Client: What is the target?

Consultant: It is a protein containing a HicB-like antitoxin domain, from a toxin-antitoxin system. The site spans a helical face, neighbouring strands and a short loop.

Client: Here is the target sequence: MNSMDYEVLLYKDEKGVFIAECVDLPGCISDGKTKQEAITNIREAILAYLESIKKETNELHSKAEIIKITI

And here is the starting nanobody: EVQLVESGGGLVQPGGSLRLSCAASGVTVSRYTVGWFRQAPGKGREFVATHVDTDYGGRTNYADSVKGRFTISRDNAGNSVYLQMNSLRAEDTAVYYCLFSNLVRRPGKGYEFYWGQGTQVTVSS

This is the structural model for those sequences.
């Protein structure tokens, strides 16, 4: 079974909103009105973040031609 | 229509400096977490720096390999993001891409990831 563990920092802001920040993916932050909502939201944000990066990586490779050069 | 246009790349010697710019249109910089990523030939796109949405404290984060040498900044009035790169090394050679993302403001449905077309940075003597 493939699983990935991500560290999430969970805290409340001054307005009482729960903030979830993924330590392993800088800039990946979500919030929620409840702790559980923030956890659900950051899980979805992590998946979207990783998929976006994977998609961009694959686009570069599909535009490139790999050739071998012998000296 | 959202457009991100990077500029400022080029050929530079080791130890030199470059300043990358990312000019945005169709989106407002202040409403997004912004960042810089890079991709060297044969490698995946990797994190360089982010500047979190200003409504969430506006923190900056850097990859360990660039910390102390690179500085991300945003100019909300000019709707732009910058990456100041100092003490450049051969390992910094890559295509650099800017990223705008609304992860904080649109959790679940409607995540937006806007990537620029890239600007080449080559560090070589």
């Amino acid at each position: 079974m493939n699983s990935m563990d991500y560290e999430v920092l969970l805290y409340k802001d001054e307005k009482g909103v729960f903030i979830a920040e993924c330590v392993d993916l800088p800039g990946c932050i979500s919030d929620g009105k409840t702790k559980q909502e923030a956890i659900t939201n950051i899980r979805e944000a992590i998946l979207a973040y990783l998929e976006s990066i994977k998609k961009e990586t694959n686009e570069l490779h599909s535009k490139a031609e790999i050739i071998k050069i012998t000296i | 229509e959202v457009q991100l246009v990077e500029s400022g790349g080029g050929l530079v010697q080791p130890g030199g400096s470059l300043r990358l710019s990312c000019a945005a249109s169709g989106v407002t910089v202040s409403r997004y977490t912004v960042g810089w990523f890079r991709q060297a030939p044969g490698k995946g796109r990797e994190f360089v720096a982010t500047h979190v949405d200003t409504d969430y404290g506006g923190r900056t984060n850097y990859a360990d390999s660039v910390k102390g040498r690179f500085t991300i900044s945003r100019d909300n009035a000019g709707n732009s993001v910058y990456l100041q790169m100092n003490s450049l090394r051969a390992e910094d050679t890559a295509v650099y891409y800017c990223l705008f993302s609304n992860l904080v403001r649109r959790p679940g449905k409607g995540y937006e990831f806007y990537w620029g077309q890239g600007t080449q940075v080559t560090v070589s003597s």

Consultant: I number each chain sequentially, without an antibody numbering scheme. All structures here, and all verdicts on stronger, weaker or unchanged binding, come from computation rather than measurement. Each trial is compared with the baseline, the best design so far. The starting nanobody has no reliable predicted pose.

Client: The first trial makes two replacements in the binder's CDR3, Val104→Ile and Tyr111→Ser. How does it fare?

Consultant: It scores below the start, and both are dropped. Neither design docks convincingly, so contacts cannot explain the difference.

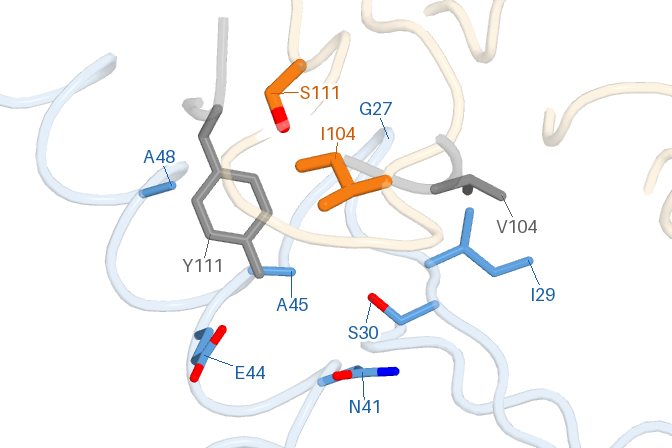
Val104→Ile and Tyr111→Ser appear near target Ile29, Ser30 and Glu44, with old side chains gray, new ones orange and target residues blue. Only one of the repeated predictions is pictured each time, with dashes for its possible hydrogen bonds; a bond that most other predictions lack is treated as absent in the text.

Client: What about Ser101→Phe, also in CDR3?

Consultant: That is predicted to bind better and becomes the baseline. A credible pose emerges, with the new ring against target Gly27 and Tyr49. Glycine has no side chain, so it probably leaves room for a large nonpolar group to cover the backbone and reach the tyrosine.

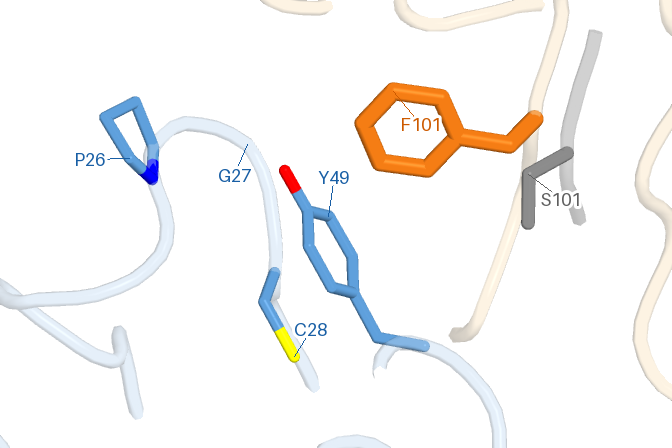
Ser101→Phe is shown with target Pro26, Gly27, Cys28 and Tyr49.

Client: And Thr50→Glu and Tyr56→Lys in CDR2, with Phe101→Ser?

Consultant: The variant is less likely to bind, by the model, and is set aside. In the baseline, binder Thr50 grazes target Pro26, while binder Tyr56 lies on target Ile19 and Ile29 and hydrogen-bonds to Asp31. The variant has no dependable pose. Reverting position 101 could suffice to explain that, so the two new charges cannot be judged separately.

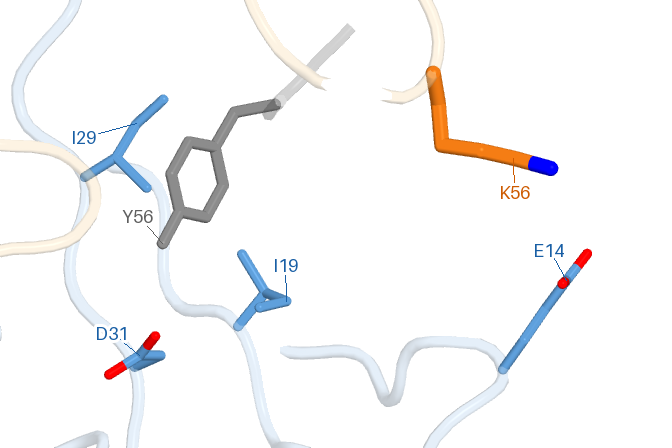
Tyr56→Lys is overlaid on the earlier pose beside target Ile19, Ile29 and Asp31.

Client: Suppose we combine Tyr56→Pro with Arg106→Asn in CDR3?

Consultant: The pair is predicted to destabilize the complex, so the baseline stands. The pose becomes uncertain. Proline cannot reproduce the tyrosine's reach or hydrogen bond, and neutral asparagine cannot keep the arginine's salt bridge to target Asp31. Either loss might matter.

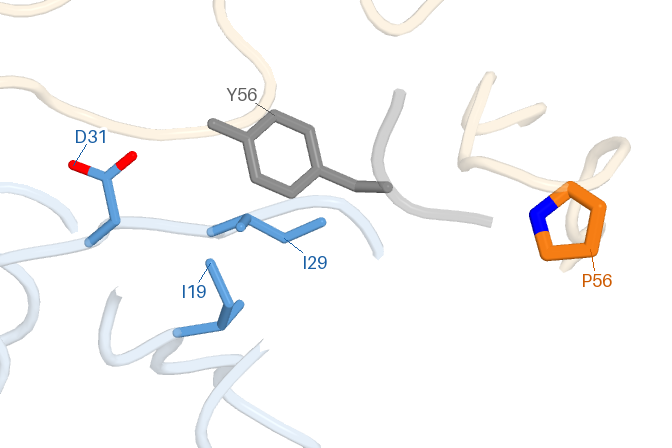
Tyr56→Pro is placed on the earlier pose with target Ile19, Ile29 and Asp31.

Client: How do Phe101→Leu and Tyr111→Phe do in CDR3?

Consultant: Together they score above the baseline and are carried forward. Binder Leu101 only brushes target Gly27 and Tyr49. Binder Phe111 gives up the tyrosine's hydrogen bond to target Glu44, but adds Ala45 to its packing on Glu44 and Ala48. Contact with target Pro26 also shifts from binder Asn61 to Thr50. A plain ring may suit the alanine-rich helix, though neither replacement is tested alone.

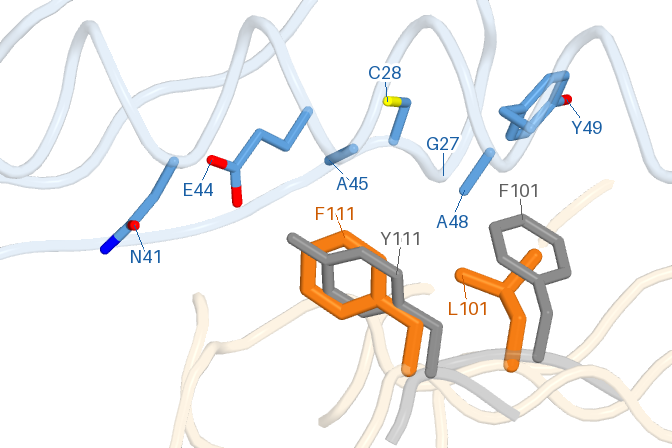
Tyr111→Phe and Phe101→Leu are drawn with target Gly27, Glu44, Ala45, Ala48 and Tyr49.

Client: What happens with Arg106→Val and Phe113→Trp, both in CDR3?

Consultant: The design is predicted to bind worse, and neither is kept. No clear pose remains. Valine removes the salt bridge to target Asp31, and tryptophan may be too bulky where phenylalanine rests on target Ala48, Tyr49 and Ser52.

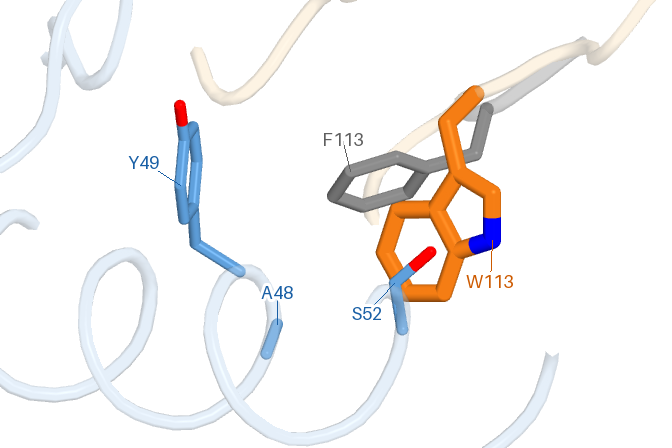
Phe113→Trp is shown beside target Ala48, Tyr49 and Ser52.

Client: Does Asp55→Arg in CDR2 change anything?

Consultant: It scores about level with the baseline and is not adopted. Neither side chain holds a steady target contact, which may be why reversing the charge matters little here. Binder Leu101 does settle against target Tyr49.

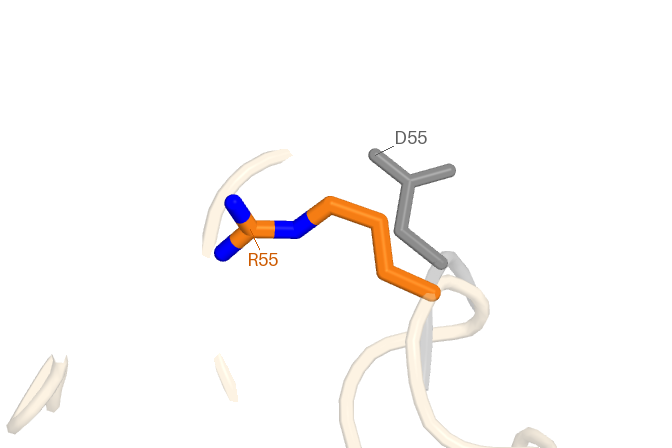
Asp55→Arg is shown with no target residue close enough to draw.

Client: And Arg59→Tyr in the same loop?

Consultant: Predicted binding is essentially unchanged, so the arginine stays. Its salt bridge to target Glu21 becomes a hydrogen bond from tyrosine, suggesting that a neutral donor serves that glutamate about as well.

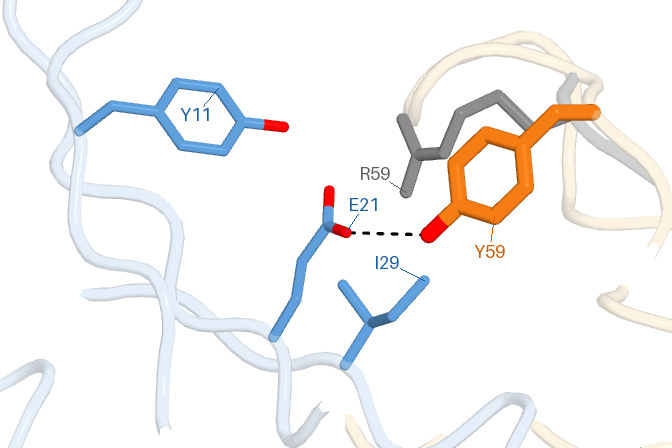
Arg59→Tyr appears with target Tyr11, Glu21 and Ile29.

Client: What if Thr33→Asn in CDR1 accompanies Asp55→Arg?

Consultant: That is predicted to stabilize the complex, and both enter the baseline. Where threonine simply packs on target Gly27, asparagine hydrogen-bonds to its backbone. Binder Arg55 just reaches target Asp31, which gains packing from binder Val104 but loses its hydrogen bond to binder Tyr56. Binder Leu101 again packs on target Tyr49. Since Arg55 alone makes little difference, the gain probably comes from Asn33 or from the pairing.

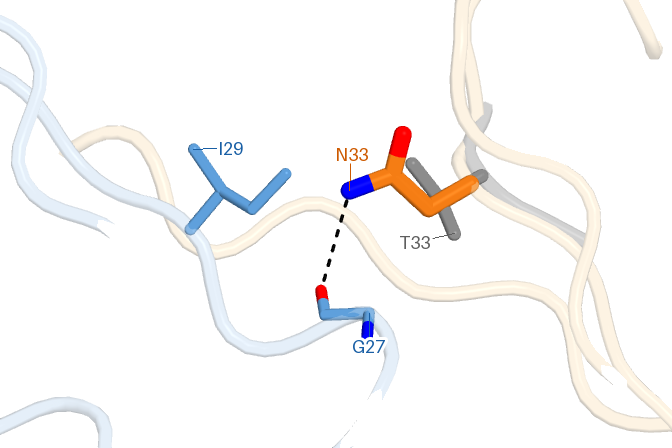
Thr33→Asn is drawn beside target Gly27 and Ile29.

Client: How about Phe113→Asn by itself?

Consultant: It scores far below the baseline and is discarded. The ring's packing on target Ala48, Tyr49 and Ser52 is gone, along with any trustworthy pose. This stretch of helix apparently needs nonpolar cover that a small amide cannot supply.

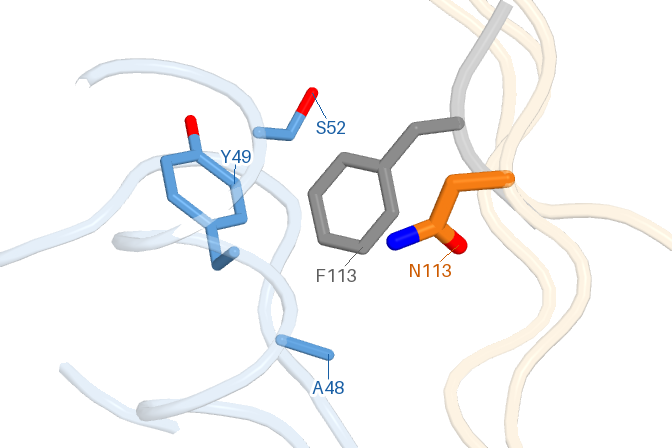
Phe113→Asn is shown with target Ala48, Tyr49 and Ser52.

Client: What do Tyr56→Phe, Leu101→Phe and Phe113→Leu do together?

Consultant: They make the design more likely to bind, by the model, and all three are kept. Binder Phe56 still covers target Ile19 and Ile29, and Phe101 packs on target Gly27 as well as Tyr49. Binder Leu113 retains target Ala48 and Ser52 but leaves Tyr49, which binder Leu103 picks up. Packing lapses between binder Val52 and target Ile29, binder Arg105 and target Asn41, and binder Phe111 and target Ala48. The nonpolar groups may fit better overall, but none earns individual credit.

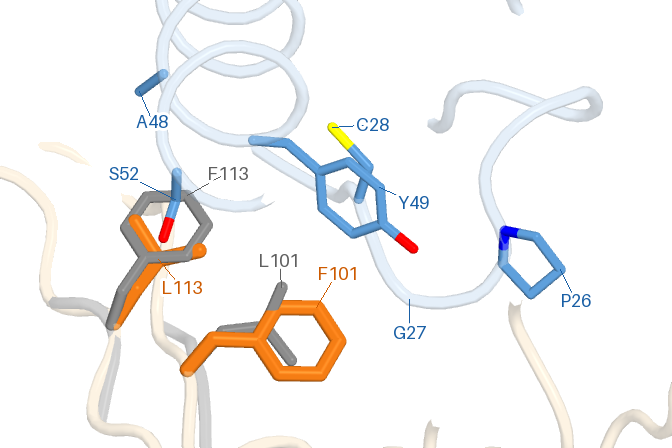
Phe113→Leu and Leu101→Phe appear with target Gly27, Ala48, Tyr49 and Ser52.

Client: And Phe101→Tyr, Val104→Leu and Phe111→Glu, all in CDR3?

Consultant: That set is predicted to bind much worse and is left behind. It yields no convincing pose. Glutamate puts a negative charge where the ring lies on target Glu44 and Ala45, so repulsion is plausible. The added hydroxyl near target Gly27 and Tyr49, or the larger leucine by Asp31, could also contribute.

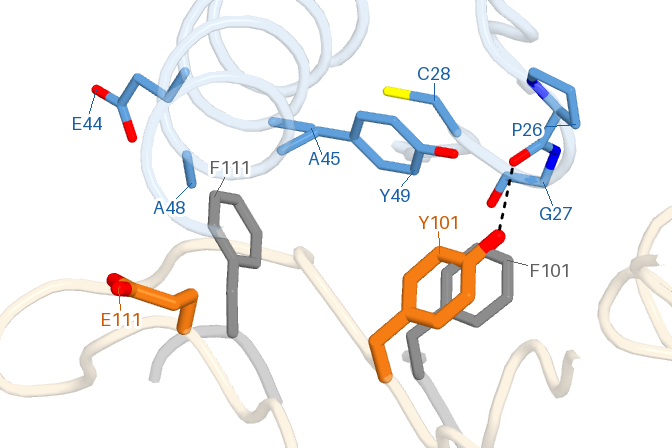
Phe101→Tyr and Phe111→Glu are drawn with target Gly27, Glu44, Ala45 and Tyr49.

Client: What does Phe56→Met do alone?

Consultant: It is predicted to destabilize the complex severely, so phenylalanine stays. The variant cannot be placed reliably. Methionine is also nonpolar, which suggests that target Ile19 and Ile29 favor a broad, rigid ring over a flexible chain.

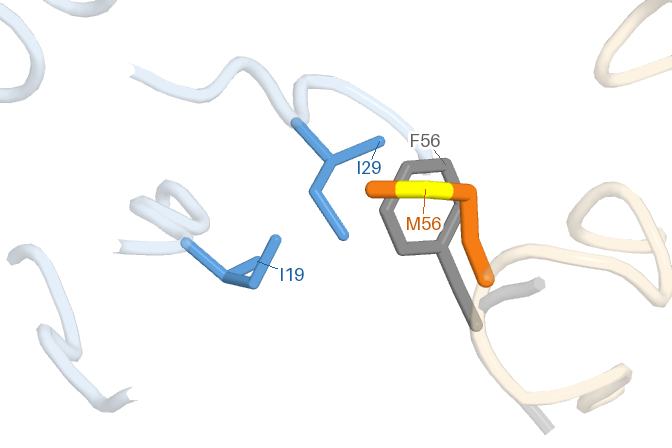
Phe56→Met is shown beside target Ile19 and Ile29.

Client: Now take Asn33→Ile, Thr50→Tyr and Phe101→His.

Consultant: The combination scores below the baseline and is not retained. Binder Ile33 trades the hydrogen bond to target Gly27 for packing on Ile29, and Tyr50 touches Gly27 as well as Pro26. Binder His101 hydrogen-bonds to the Gly27 backbone but loses the packing there and on Tyr49. Binder Arg55 loses the salt bridges it makes in this baseline to target Asp13 and Asp31, and binder Asn61 leaves Pro26. The new contacts seemingly fail to repay those losses.

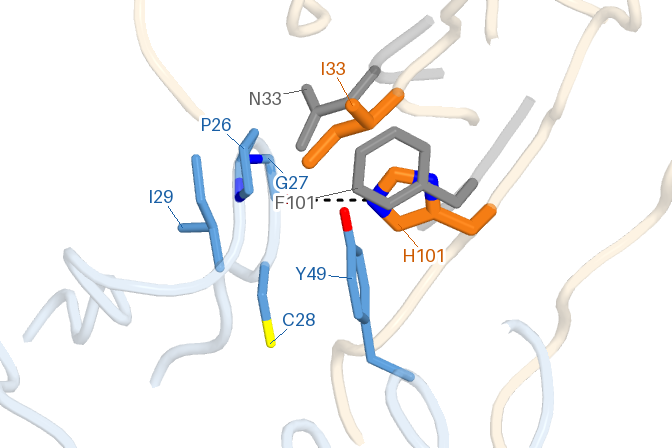
Phe101→His and Asn33→Ile appear with target Gly27, Ile29 and Tyr49.

Client: What comes of Gly110→Pro in CDR3?

Consultant: The model rates it more likely to bind, making it the new baseline. Neither residue has a lasting target contact, yet binder Val52 regains target Ile29 and binder Arg105 regains target Asn41. Proline restricts the backbone, so it may hold the loop in a suitable shape.

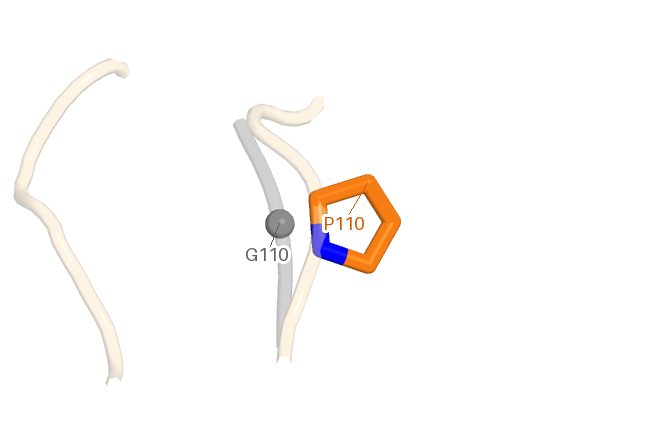
Gly110→Pro is shown without target residues, as none lies close enough.

Client: And Arg55→Gly?

Consultant: Predicted binding is far worse, and the arginine remains. Both salt bridges, to target Asp13 and Asp31, disappear, and neighbouring binder Phe56 comes off target Ile19 and Ile29. Earlier baselines keep a ring there with Asp55, so glycine's flexibility may add to the cost of losing the charge.

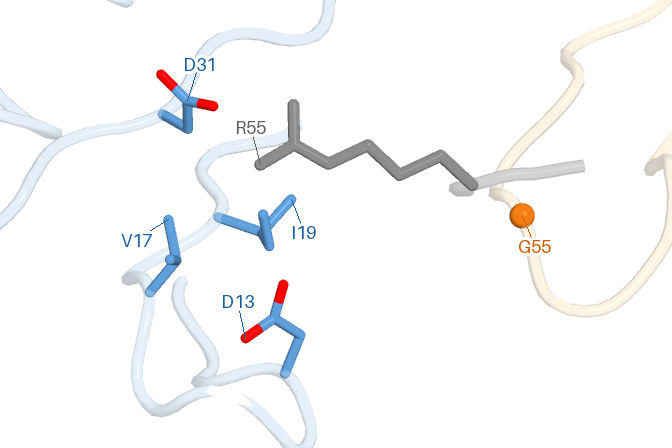
Arg55→Gly is drawn with target Asp13, Val17, Ile19 and Asp31.

Client: How does Phe56→Tyr fare with Leu103→Ala in CDR3?

Consultant: It scores well below the baseline, and both are rejected. The pose is no longer dependable. Binder Leu103 packs on target Cys28, Ala45 and Tyr49, with a backbone hydrogen bond to Ser30, and alanine would leave much of that space empty. Since Tyr56 is tolerated in earlier baselines, the shortened leucine is the likelier cause, though it is not isolated.

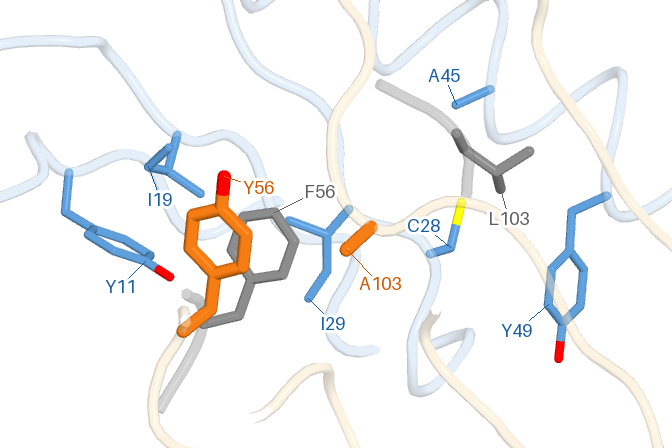
Leu103→Ala and Phe56→Tyr are overlaid on the earlier pose with target Ile19, Cys28, Ile29, Ala45 and Tyr49.

Client: What about Val52→Thr in CDR2?

Consultant: The design is about as likely to bind, by the model, and valine stays. Packing on target Ile29 gives way to glancing contact with Gly27 and Ile29. The similar shape of threonine may explain the tolerance.

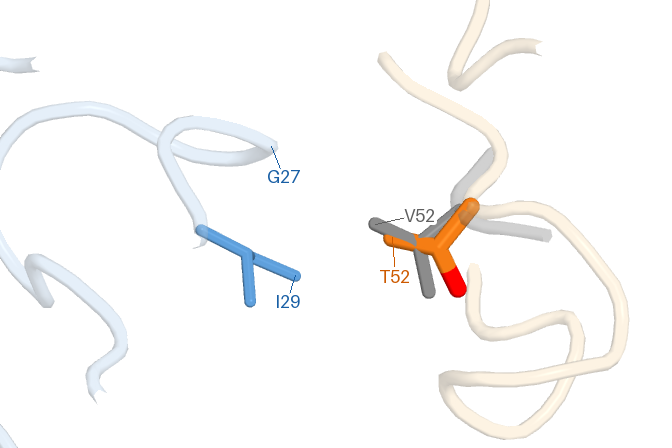
Val52→Thr is shown beside target Gly27 and Ile29.

Client: Which design is best overall?

Consultant: It carries Thr33→Asn, Asp55→Arg, Tyr56→Phe, Ser101→Phe, Gly110→Pro, Tyr111→Phe and Phe113→Leu. It has a confident modelled interface and is predicted to bind far better than the start.

Its sequence is: EVQLVESGGGLVQPGGSLRLSCAASGVTVSRYNVGWFRQAPGKGREFVATHVDTRFGGRTNYADSVKGRFTISRDNAGNSVYLQMNSLRAEDTAVYYCLFFNLVRRPGKPFELYWGQGTQVTVSS

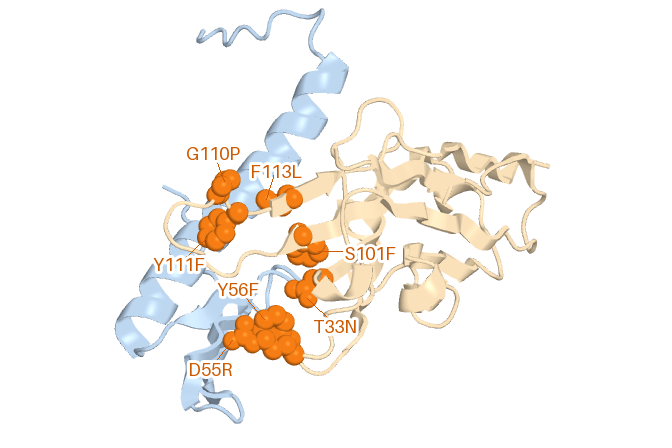
The final complex shows the target in pale blue, the binder in pale orange and side chains changed from the start as orange spheres.

Client: So what does this target want from a binder?

Consultant: The predictions favor nonpolar cover on the helix and loop: binder Phe101 on target Gly27 and Tyr49, Leu103 among Cys28, Ala45 and Tyr49, Phe111 on Glu44, Ala45 and Ala48, and Leu113 at Ser52. On the strands, they favor an aromatic ring at binder position 56 over target Ile19 and Ile29. The unchanged framework adds packing, with binder Phe37 and Trp115 on target Ile53 and binder Phe47 on target Pro26.

Around that core, they favor binder Asn33 bonding to the target's Gly27 backbone, and proline at binder position 110. Binder arginines pair with the target's acids: Arg55 with Asp13 and Asp31, Arg105 with Glu44, Arg45 with Glu56, and Arg59 with Glu21, where tyrosine also serves.

The clearest things to avoid in the binder, by the model, are asparagine at 113, methionine at 56, glycine at 55 and serine at 101. Alanine at 103 and glutamate at 111 also look unfavorable, though that evidence comes only from combined replacements.